User: The target is the carrier domain-containing protein from bacteria, possibly just one domain of it: MINAEKIIEIISSTGVVKDMSKFDPKKSFSDNGIDSLDSFTVFLAVEEQLGVKFSDEESVKIKSAAEMVDLLNSR

The starting binder is this nanobody: QVQLQESGGGLVQAGGSLRLSCAASGSLFSNDVMGWYRQAPGKQRELVAAIRSAAFLGYANSVKGRFTISRDNAANTVYLQMNSLKPEDTAVYYCNVIRVLSITRKESYWGQGTQVTVSS

The two are predicted to dock like this:
Amino acid sequence: MINAEKIIEIISSTGVVKDMSKFDPKKSFSDNGIDSLDSFTVFLAVEEQLGVKFSDEESVKIKSAAEMVDLLNSR
Amino acid sequence: QVQLQESGGGLVQAGGSLRLSCAASGSLFSNDVMGWYRQAPGKQRELVAAIRSAAFLGYANSVKGRFTISRDNAANTVYLQMNSLKPEDTAVYYCNVIRVLSITRKESYWGQGTQVTVSS
Repeated sequence: MINAEKIIEIISSTGVVKDMSKFDPKKSFSDNGIDSLDSFTVFLAVEEQLGVKFSDEESVKIKSAAEMVDLLNSR
Repeated sequence: QVQLQESGGGLVQAGGSLRLSCAASGSLFSNDVMGWYRQAPGKQRELVAAIRSAAFLGYANSVKGRFTISRDNAANTVYLQMNSLKPEDTAVYYCNVIRVLSITRKESYWGQGTQVTVSS
């Protein structure tokens, strides 16, 4: 079971978010100010640190950290 | 082991276009992540575009809409089409391949770089 705090920790470790106190995991990556290259980086960091793989379809569908947690836990 | 060779750099006037190529000496794997970085004098190297597949790619905001990354697996080559070039795009551009071998092991390969100079 993957909790949201672990995903938030991974996102923080990437440095793509300047101020994590303002990060809202229920908002989309773009609404949190994360551009497409930064979101690409987040997906790769999650894959690496959790030993998981996102398909292309999953990469397009997941728009937020909360959705990512929900998808990983539904597996 | 992968060796990378960039080409296509040069001098171009502002508003012009260049197409960078990065040829790999070995086969590229479908899960390899390829990127273009750039480094201007006195600046840190920055990632400007990255690709794993046609459906999984990304661009830095500074180049979005002007640069296009693509890969041709049959040719073992990654490209960066750079349009509407600006003087601030002047940098050495580096090709990078990241290959994930396991949860704890990845390899990173770098090219030697190609100079792009955009004059006003």

Where do they meet?

Model: All structures and outcomes here are computed predictions, not laboratory measurements. Numbering runs sequentially along each chain rather than by an antibody scheme.

The site is mostly helical. The target's Leu37, Phe40, Phe43 and Leu44 form a hydrophobic patch, covered by the binder's Val33, Leu47, Ala50 and Phe56. Around it, binder Arg52 and Lys106 form salt bridges with target Glu47 and Glu48, and binder Ser53 hydrogen-bonds to target Asp56. The nanobody's CDR2 loop supplies much of the interface.

User: With that design as the incumbent, what do Val33 to Ser and Ile51 to Tyr do?

Model: They are predicted to impair binding, so the incumbent stays. Val33, in CDR1, rests against target Phe40 and Leu44, while Ile51, in CDR2, only grazes Phe40. The mutant has no reliable pose. Serine may give up hydrophobic cover or tyrosine may crowd the loop, but their effects cannot be separated.

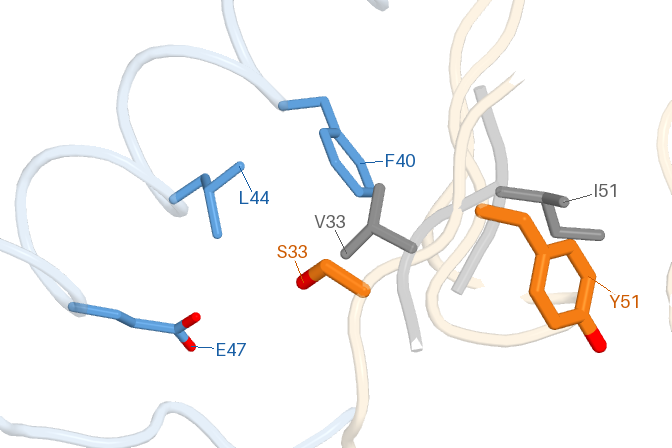
Val33 to Ser and Ile51 to Tyr near target Phe40, Leu44 and Glu47, with old side chains gray, new ones orange and target residues blue. These views use one predicted model apiece and draw its polar contacts as dashes; the text follows the consensus of the predictions, so the two can differ.

User: What about Tyr59 to Asn?

Model: Expected affinity is about unchanged, and Tyr59 stays. Both residues hydrogen-bond to target Ser36 and Leu37 through the CDR2 backbone, which probably explains why the side chain matters little here.

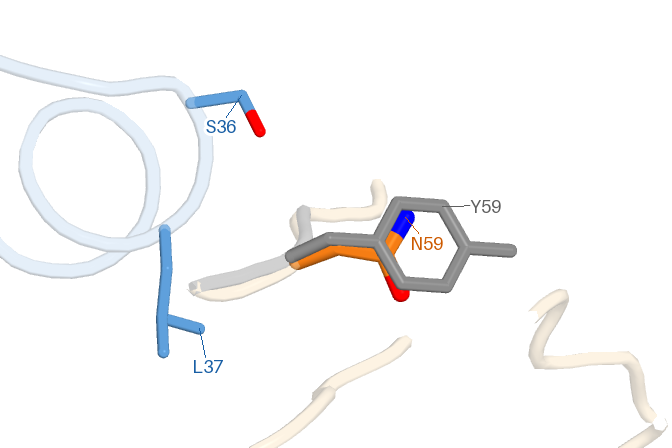
Tyr59 to Asn beside target Ser36 and Leu37.

User: And Ile103 to Val, in CDR3?

Model: By the model, this mutant is about as likely to bind, and it is not adopted. Isoleucine lies against target Gly51, whereas the shorter valine just brushes Gly51 and Glu48. That packing seems to contribute little.

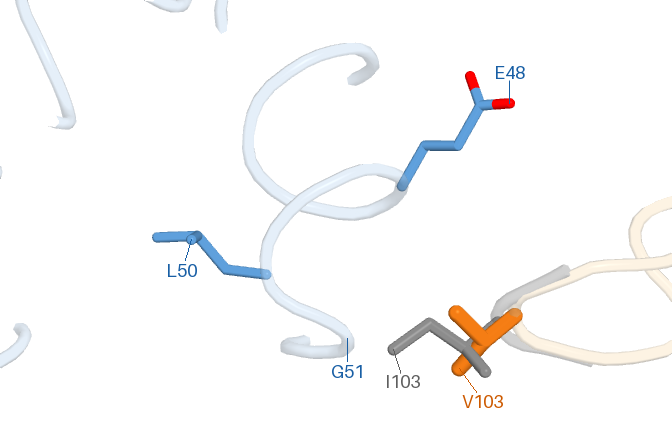
Ile103 to Val near target Glu48, Leu50 and Gly51.

User: How does Phe56 to Tyr fare with Leu57 to His?

Model: The pair is expected to reduce affinity sharply and is dropped. Binder Phe56 nestles among target Phe40, Phe43, Leu44 and Ser59, with binder Leu57 skimming Phe40. The mutant cannot be placed confidently. Burying a hydroxyl among hydrophobic residues may be costly, though histidine could also contribute.

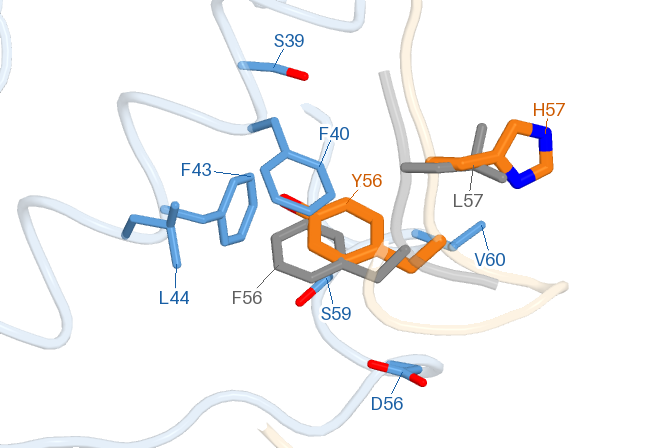
Phe56 to Tyr and Leu57 to His with target Phe40, Phe43, Leu44 and Ser59.

User: What happens with Arg52 to Lys and Ile103 to Pro?

Model: This mutant is predicted to improve binding and becomes the incumbent. Lys52 keeps the salt bridge to target Glu47. It loses arginine's hydrogen bond to the target's Phe54 backbone, but also its closeness to target Lys53, possibly easing repulsion between positive charges. Pro103 gives up the packing against target Gly51.

Elsewhere, binder Ala55 gains a backbone hydrogen bond to target Asp56, binder Phe56 reaches target Glu47, and binder Asn61 loses its backbone bond to target Asp35. Neither substitution can take the credit alone.

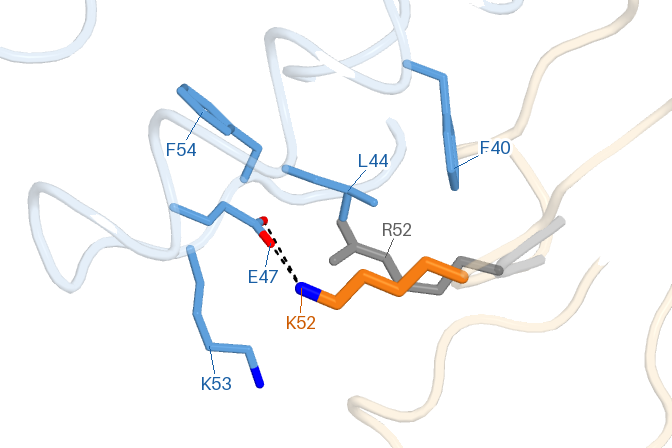
Arg52 to Lys among target Phe40, Glu47, Lys53 and Phe54.

User: What of Ser53 to Ala, Leu57 to Val and Gly58 to Ser?

Model: The model finds this mutant far less likely to bind, so the incumbent holds. Alanine cannot make serine's side-chain hydrogen bond to target Asp56. Binder Leu57 and Gly58 lightly touch the target around Ser36 and Phe40, where a new side chain at 58 may not fit. With no dependable pose, the cause remains uncertain.

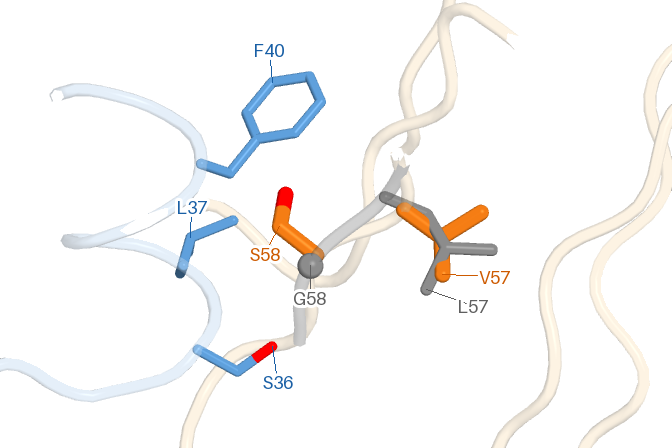
Gly58 to Ser and Leu57 to Val, overlaid on the earlier pose near target Ser36, Leu37 and Phe40.

User: Suppose Phe56 to Tyr comes with Gly58 to Leu?

Model: That is predicted to impair binding severely, and neither is kept. Phe56 sits against the target's hydrophobic patch, and Gly58 skirts target Ser36, Leu37 and Phe40. No convincing complex emerges. Both mutants carrying Tyr56 fare badly, but leucine's bulk could be enough here.

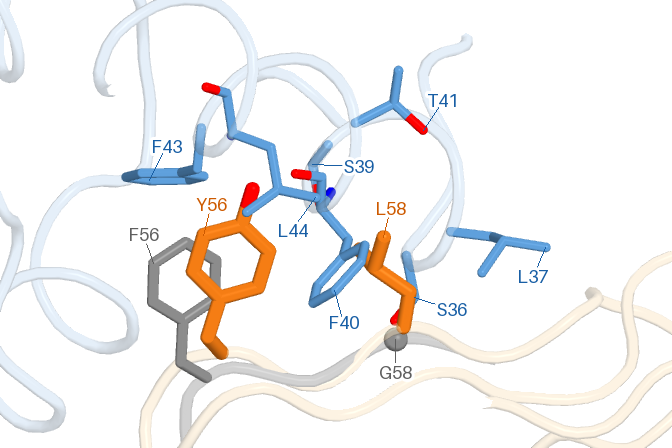
Phe56 to Tyr and Gly58 to Leu, overlaid on the earlier pose by target Leu37, Phe40 and Phe43.

User: And Ala50 to Val alone?

Model: It is expected to reduce affinity greatly, so Ala50 stays. Alanine's methyl group meets target Phe40, and the valine mutant has no trustworthy pose. In this incumbent, a branched side chain may be hard to accommodate.

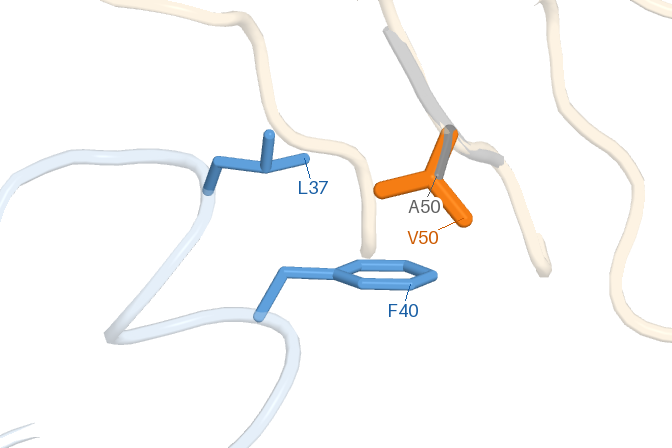
Ala50 to Val, overlaid on the earlier pose beside target Leu37 and Phe40.

User: What does Ala54 to Arg do?

Model: It is expected to enhance affinity and is carried forward. Either residue only grazes target Asp56, though binder Lys52 now also leans on target Phe40. Positive charge near an acidic surface may help, but no new salt bridge appears.

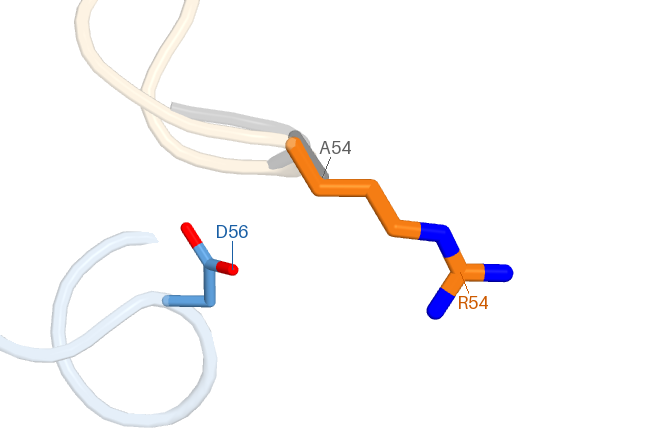
Ala54 to Arg near target Asp56.

User: How about Ser53 to Asp?

Model: Binding becomes far less likely, by the model, and serine is retained. Ser53 hydrogen-bonds to target Asp56, while the mutant lacks a reliable pose. Aspartate probably replaces a hydrogen-bond donor with a charge that repels that carboxylate.

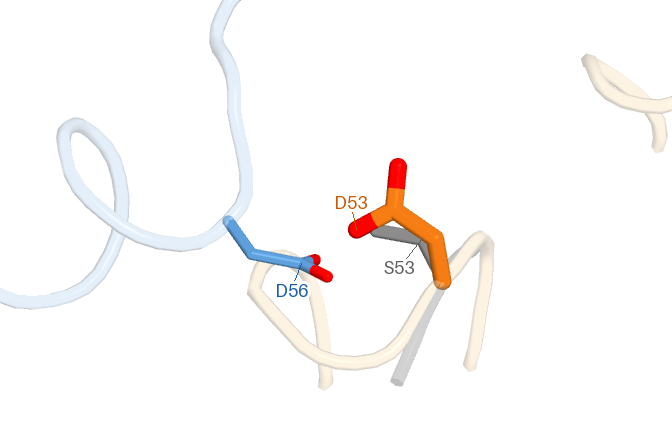
Ser53 to Asp, overlaid on the earlier pose next to target Asp56.

User: What follows from Lys52 to Arg, Arg54 to Ala and Leu57 to Pro?

Model: Together they are predicted to impair binding badly and are discarded. In the incumbent, Lys52 engages target Phe40 and Glu47, while Arg54 and Leu57 make only glancing contacts. The mutant's placement is uncertain. It reverses two adopted substitutions, and proline may also distort the CDR2 backbone.

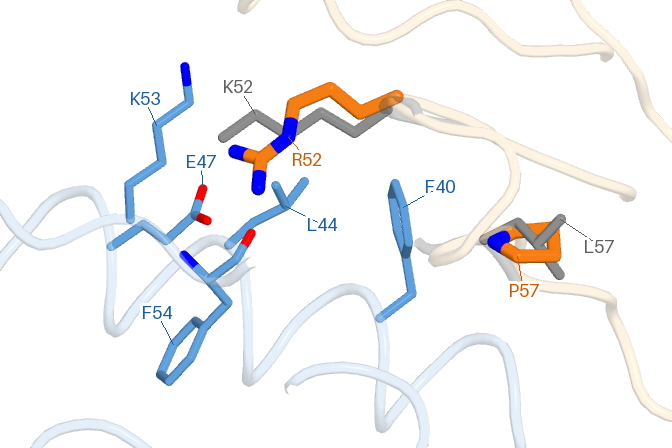
Lys52 to Arg and Leu57 to Pro, overlaid on the earlier pose near target Phe40, Glu47 and Lys53.

User: And the binder's Phe56 to Asp?

Model: This is expected to reduce affinity steeply, so phenylalanine remains. Its ring contacts target Phe40, Phe43, Leu44, Glu47 and Ser59, and its backbone bonds to target Asp56. The mutant finds no clear pose, plausibly because aspartate removes the aromatic packing and brings negative charge near two target acids.

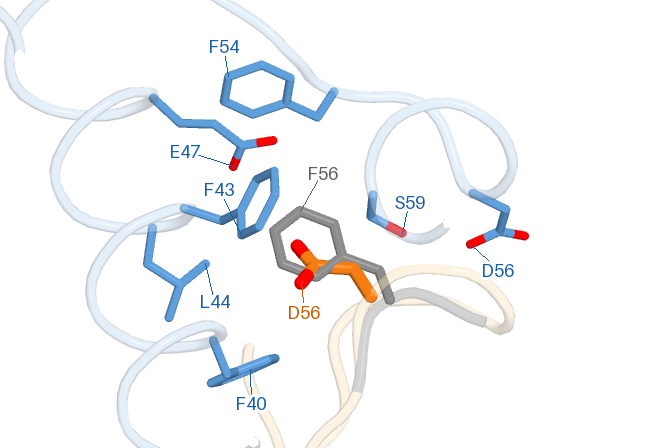
Binder Phe56 to Asp among target Phe40, Phe43, Leu44, Glu47 and Asp56.

User: What about Ala55 to Gly with Gly58 to Lys?

Model: The model rates this mutant much less likely to bind, and the incumbent stands. Ala55 lies against target Asp56 and bonds to it through the backbone, while Gly58 borders target Leu37 and Phe40. The new contacts cannot be read with confidence. Glycine may loosen the loop, or lysine may lack room.

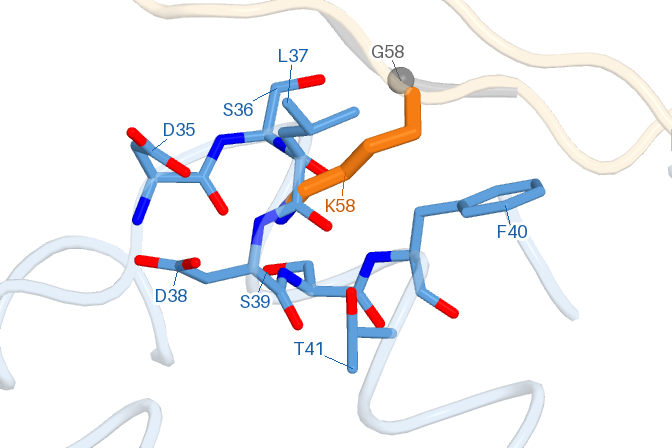
Gly58 to Lys, overlaid on the earlier pose by target Ser36, Leu37 and Phe40.

User: And Ala55 to Leu?

Model: Leucine is predicted to improve binding, giving a new incumbent. It preserves both the packing and the backbone hydrogen bond with target Asp56, and it also reaches target Val60. That added hydrophobic contact is the likely benefit.

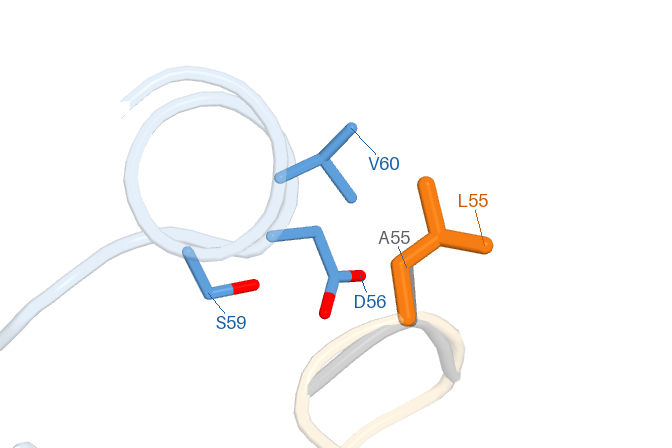
Ala55 to Leu with target Asp56, Ser59 and Val60.

User: How do Asn31 to Asp, Val33 to Ile and Glu107 to Asp fare?

Model: They are expected to reduce affinity and are set aside. At binder position 31, a hydrogen bond to target Lys53 becomes a salt bridge. Ile33 covers target Phe40 and Leu44 as valine does, and position 107, in CDR3, has no stable contact either way. These contacts do not explain the loss.

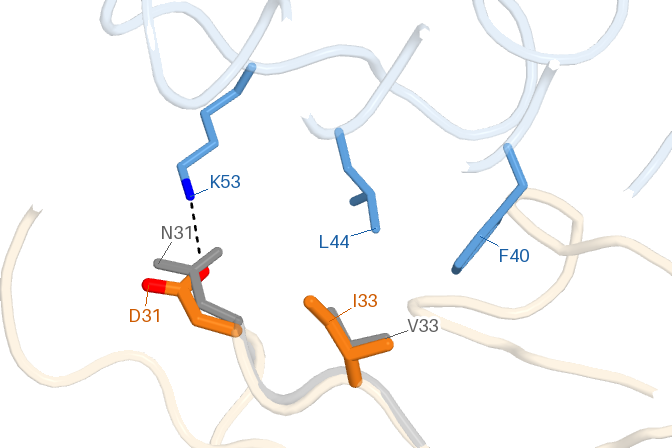
Val33 to Ile and Asn31 to Asp near target Phe40, Leu44 and Lys53.

User: What if Val33 to Ile is paired with Ala50 to Val?

Model: The pairing is predicted to impair binding heavily and is not kept. Both original residues press on target Phe40, so enlarging both might crowd that ring, but there is no dependable pose to confirm it.

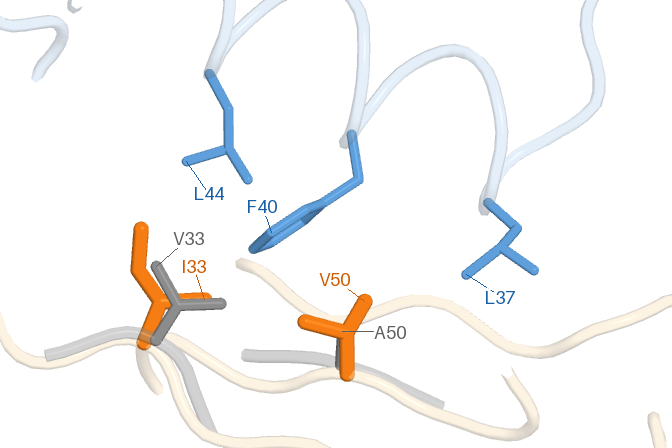
Val33 to Ile and Ala50 to Val around target Leu37, Phe40 and Leu44.

User: What about Phe29 to Arg, Asn31 to Asp and Ala50 to Val?

Model: This mutant is more likely to bind, by the model, and takes over as incumbent. Position 29, in CDR1, has no lasting target contact before or after. Asp31 merely brushes target Lys53, replacing asparagine's hydrogen bond, and Val50 meets target Phe40 as alanine does. Binder Phe56 and Asn61 lose their packing against target Leu44 and Asp35, respectively, and binder Tyr59 loses its backbone bond to target Leu37.

The contacts do not account for the gain. Val50 and Asp31 both occur in poorer mutants, so their effects seem to depend on context, and Arg29 is not tested alone.

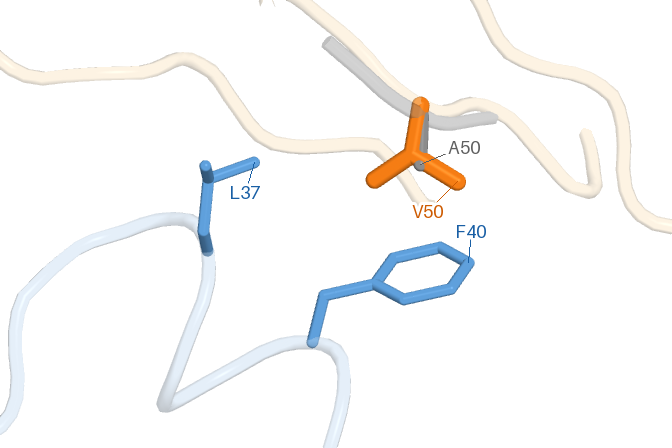
Ala50 to Val beside target Leu37 and Phe40.

User: What do Arg54 to Ser and Tyr59 to Leu do?

Model: They are expected to reduce affinity, leaving the incumbent in place. Arg54 by now makes a backbone hydrogen bond to target Asp56, which serine scarcely touches. Leu59 keeps the backbone bond to target Ser36. Losing arginine's bond and charge may matter, though leucine cannot be ruled out.

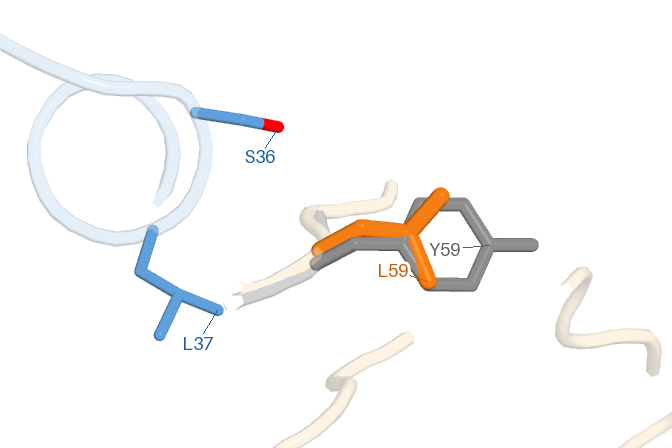
Tyr59 to Leu near target Ser36 and Leu37.

User: And Ile51 to Tyr with Arg54 to Asn?

Model: This is predicted to impair binding greatly, and neither is adopted. Ile51 grazes target Phe40 and Arg54 bonds to target Asp56, but the mutant has no credible pose. Tyrosine's bulk, the lost positive charge or both may be responsible.

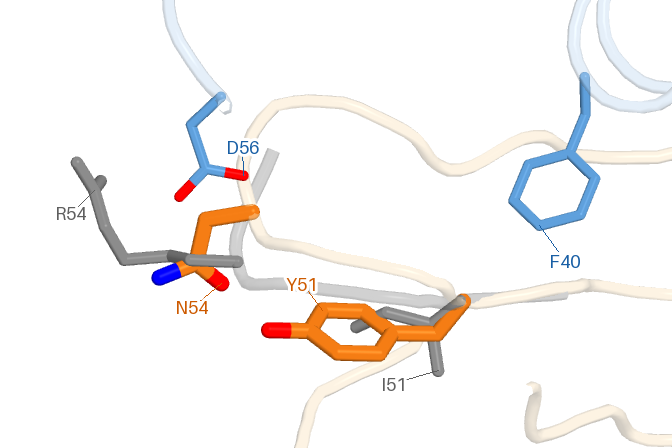
Arg54 to Asn and Ile51 to Tyr, overlaid on the earlier pose with target Phe40 and Asp56.

User: Which design is best overall?

Model: It is the incumbent carrying Arg29, Asp31, Val50, Lys52, Arg54, Leu55 and Pro103. By the model, it is far more likely to bind than the start, and its interface is confidently predicted. Its sequence is: QVQLQESGGGLVQAGGSLRLSCAASGSLRSDDVMGWYRQAPGKQRELVAVIKSRLFLGYANSVKGRFTISRDNAANTVYLQMNSLKPEDTAVYYCNVIRVLSPTRKESYWGQGTQVTVSS

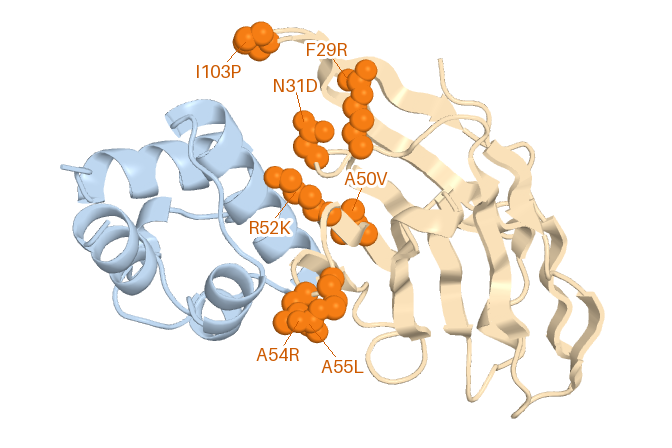
The final complex, with the target pale blue, the binder pale orange and side chains that differ from the start as orange spheres.

User: What does this target want from a binder?

Model: The predictions favor hydrophobic cover around target Phe40, supplied by binder Phe56, Val33 and a compact residue at 50, where valine suits only some backgrounds. Binder Leu47 and Leu55 extend that cover to target Leu37 and Val60.

Along the acidic rim, they favor positive charges and hydrogen-bond donors: binder Lys52 for target Glu47, binder Lys106 for target Glu48, and binder Ser53 and the backbone of 54 to 56 for target Asp56, with arginine preferred at 54. Lys52 ends up near target Lys53, so relief of that repulsion is a doubtful explanation for its place. Binder position 59 acts through its backbone, and 103 tolerates change.

The predictions disfavor aspartate at binder positions 53 and 56. Replacing Val33, Leu57 or Gly58, or putting tyrosine at 51 or 56, also looks risky, although that evidence comes only from combined substitutions.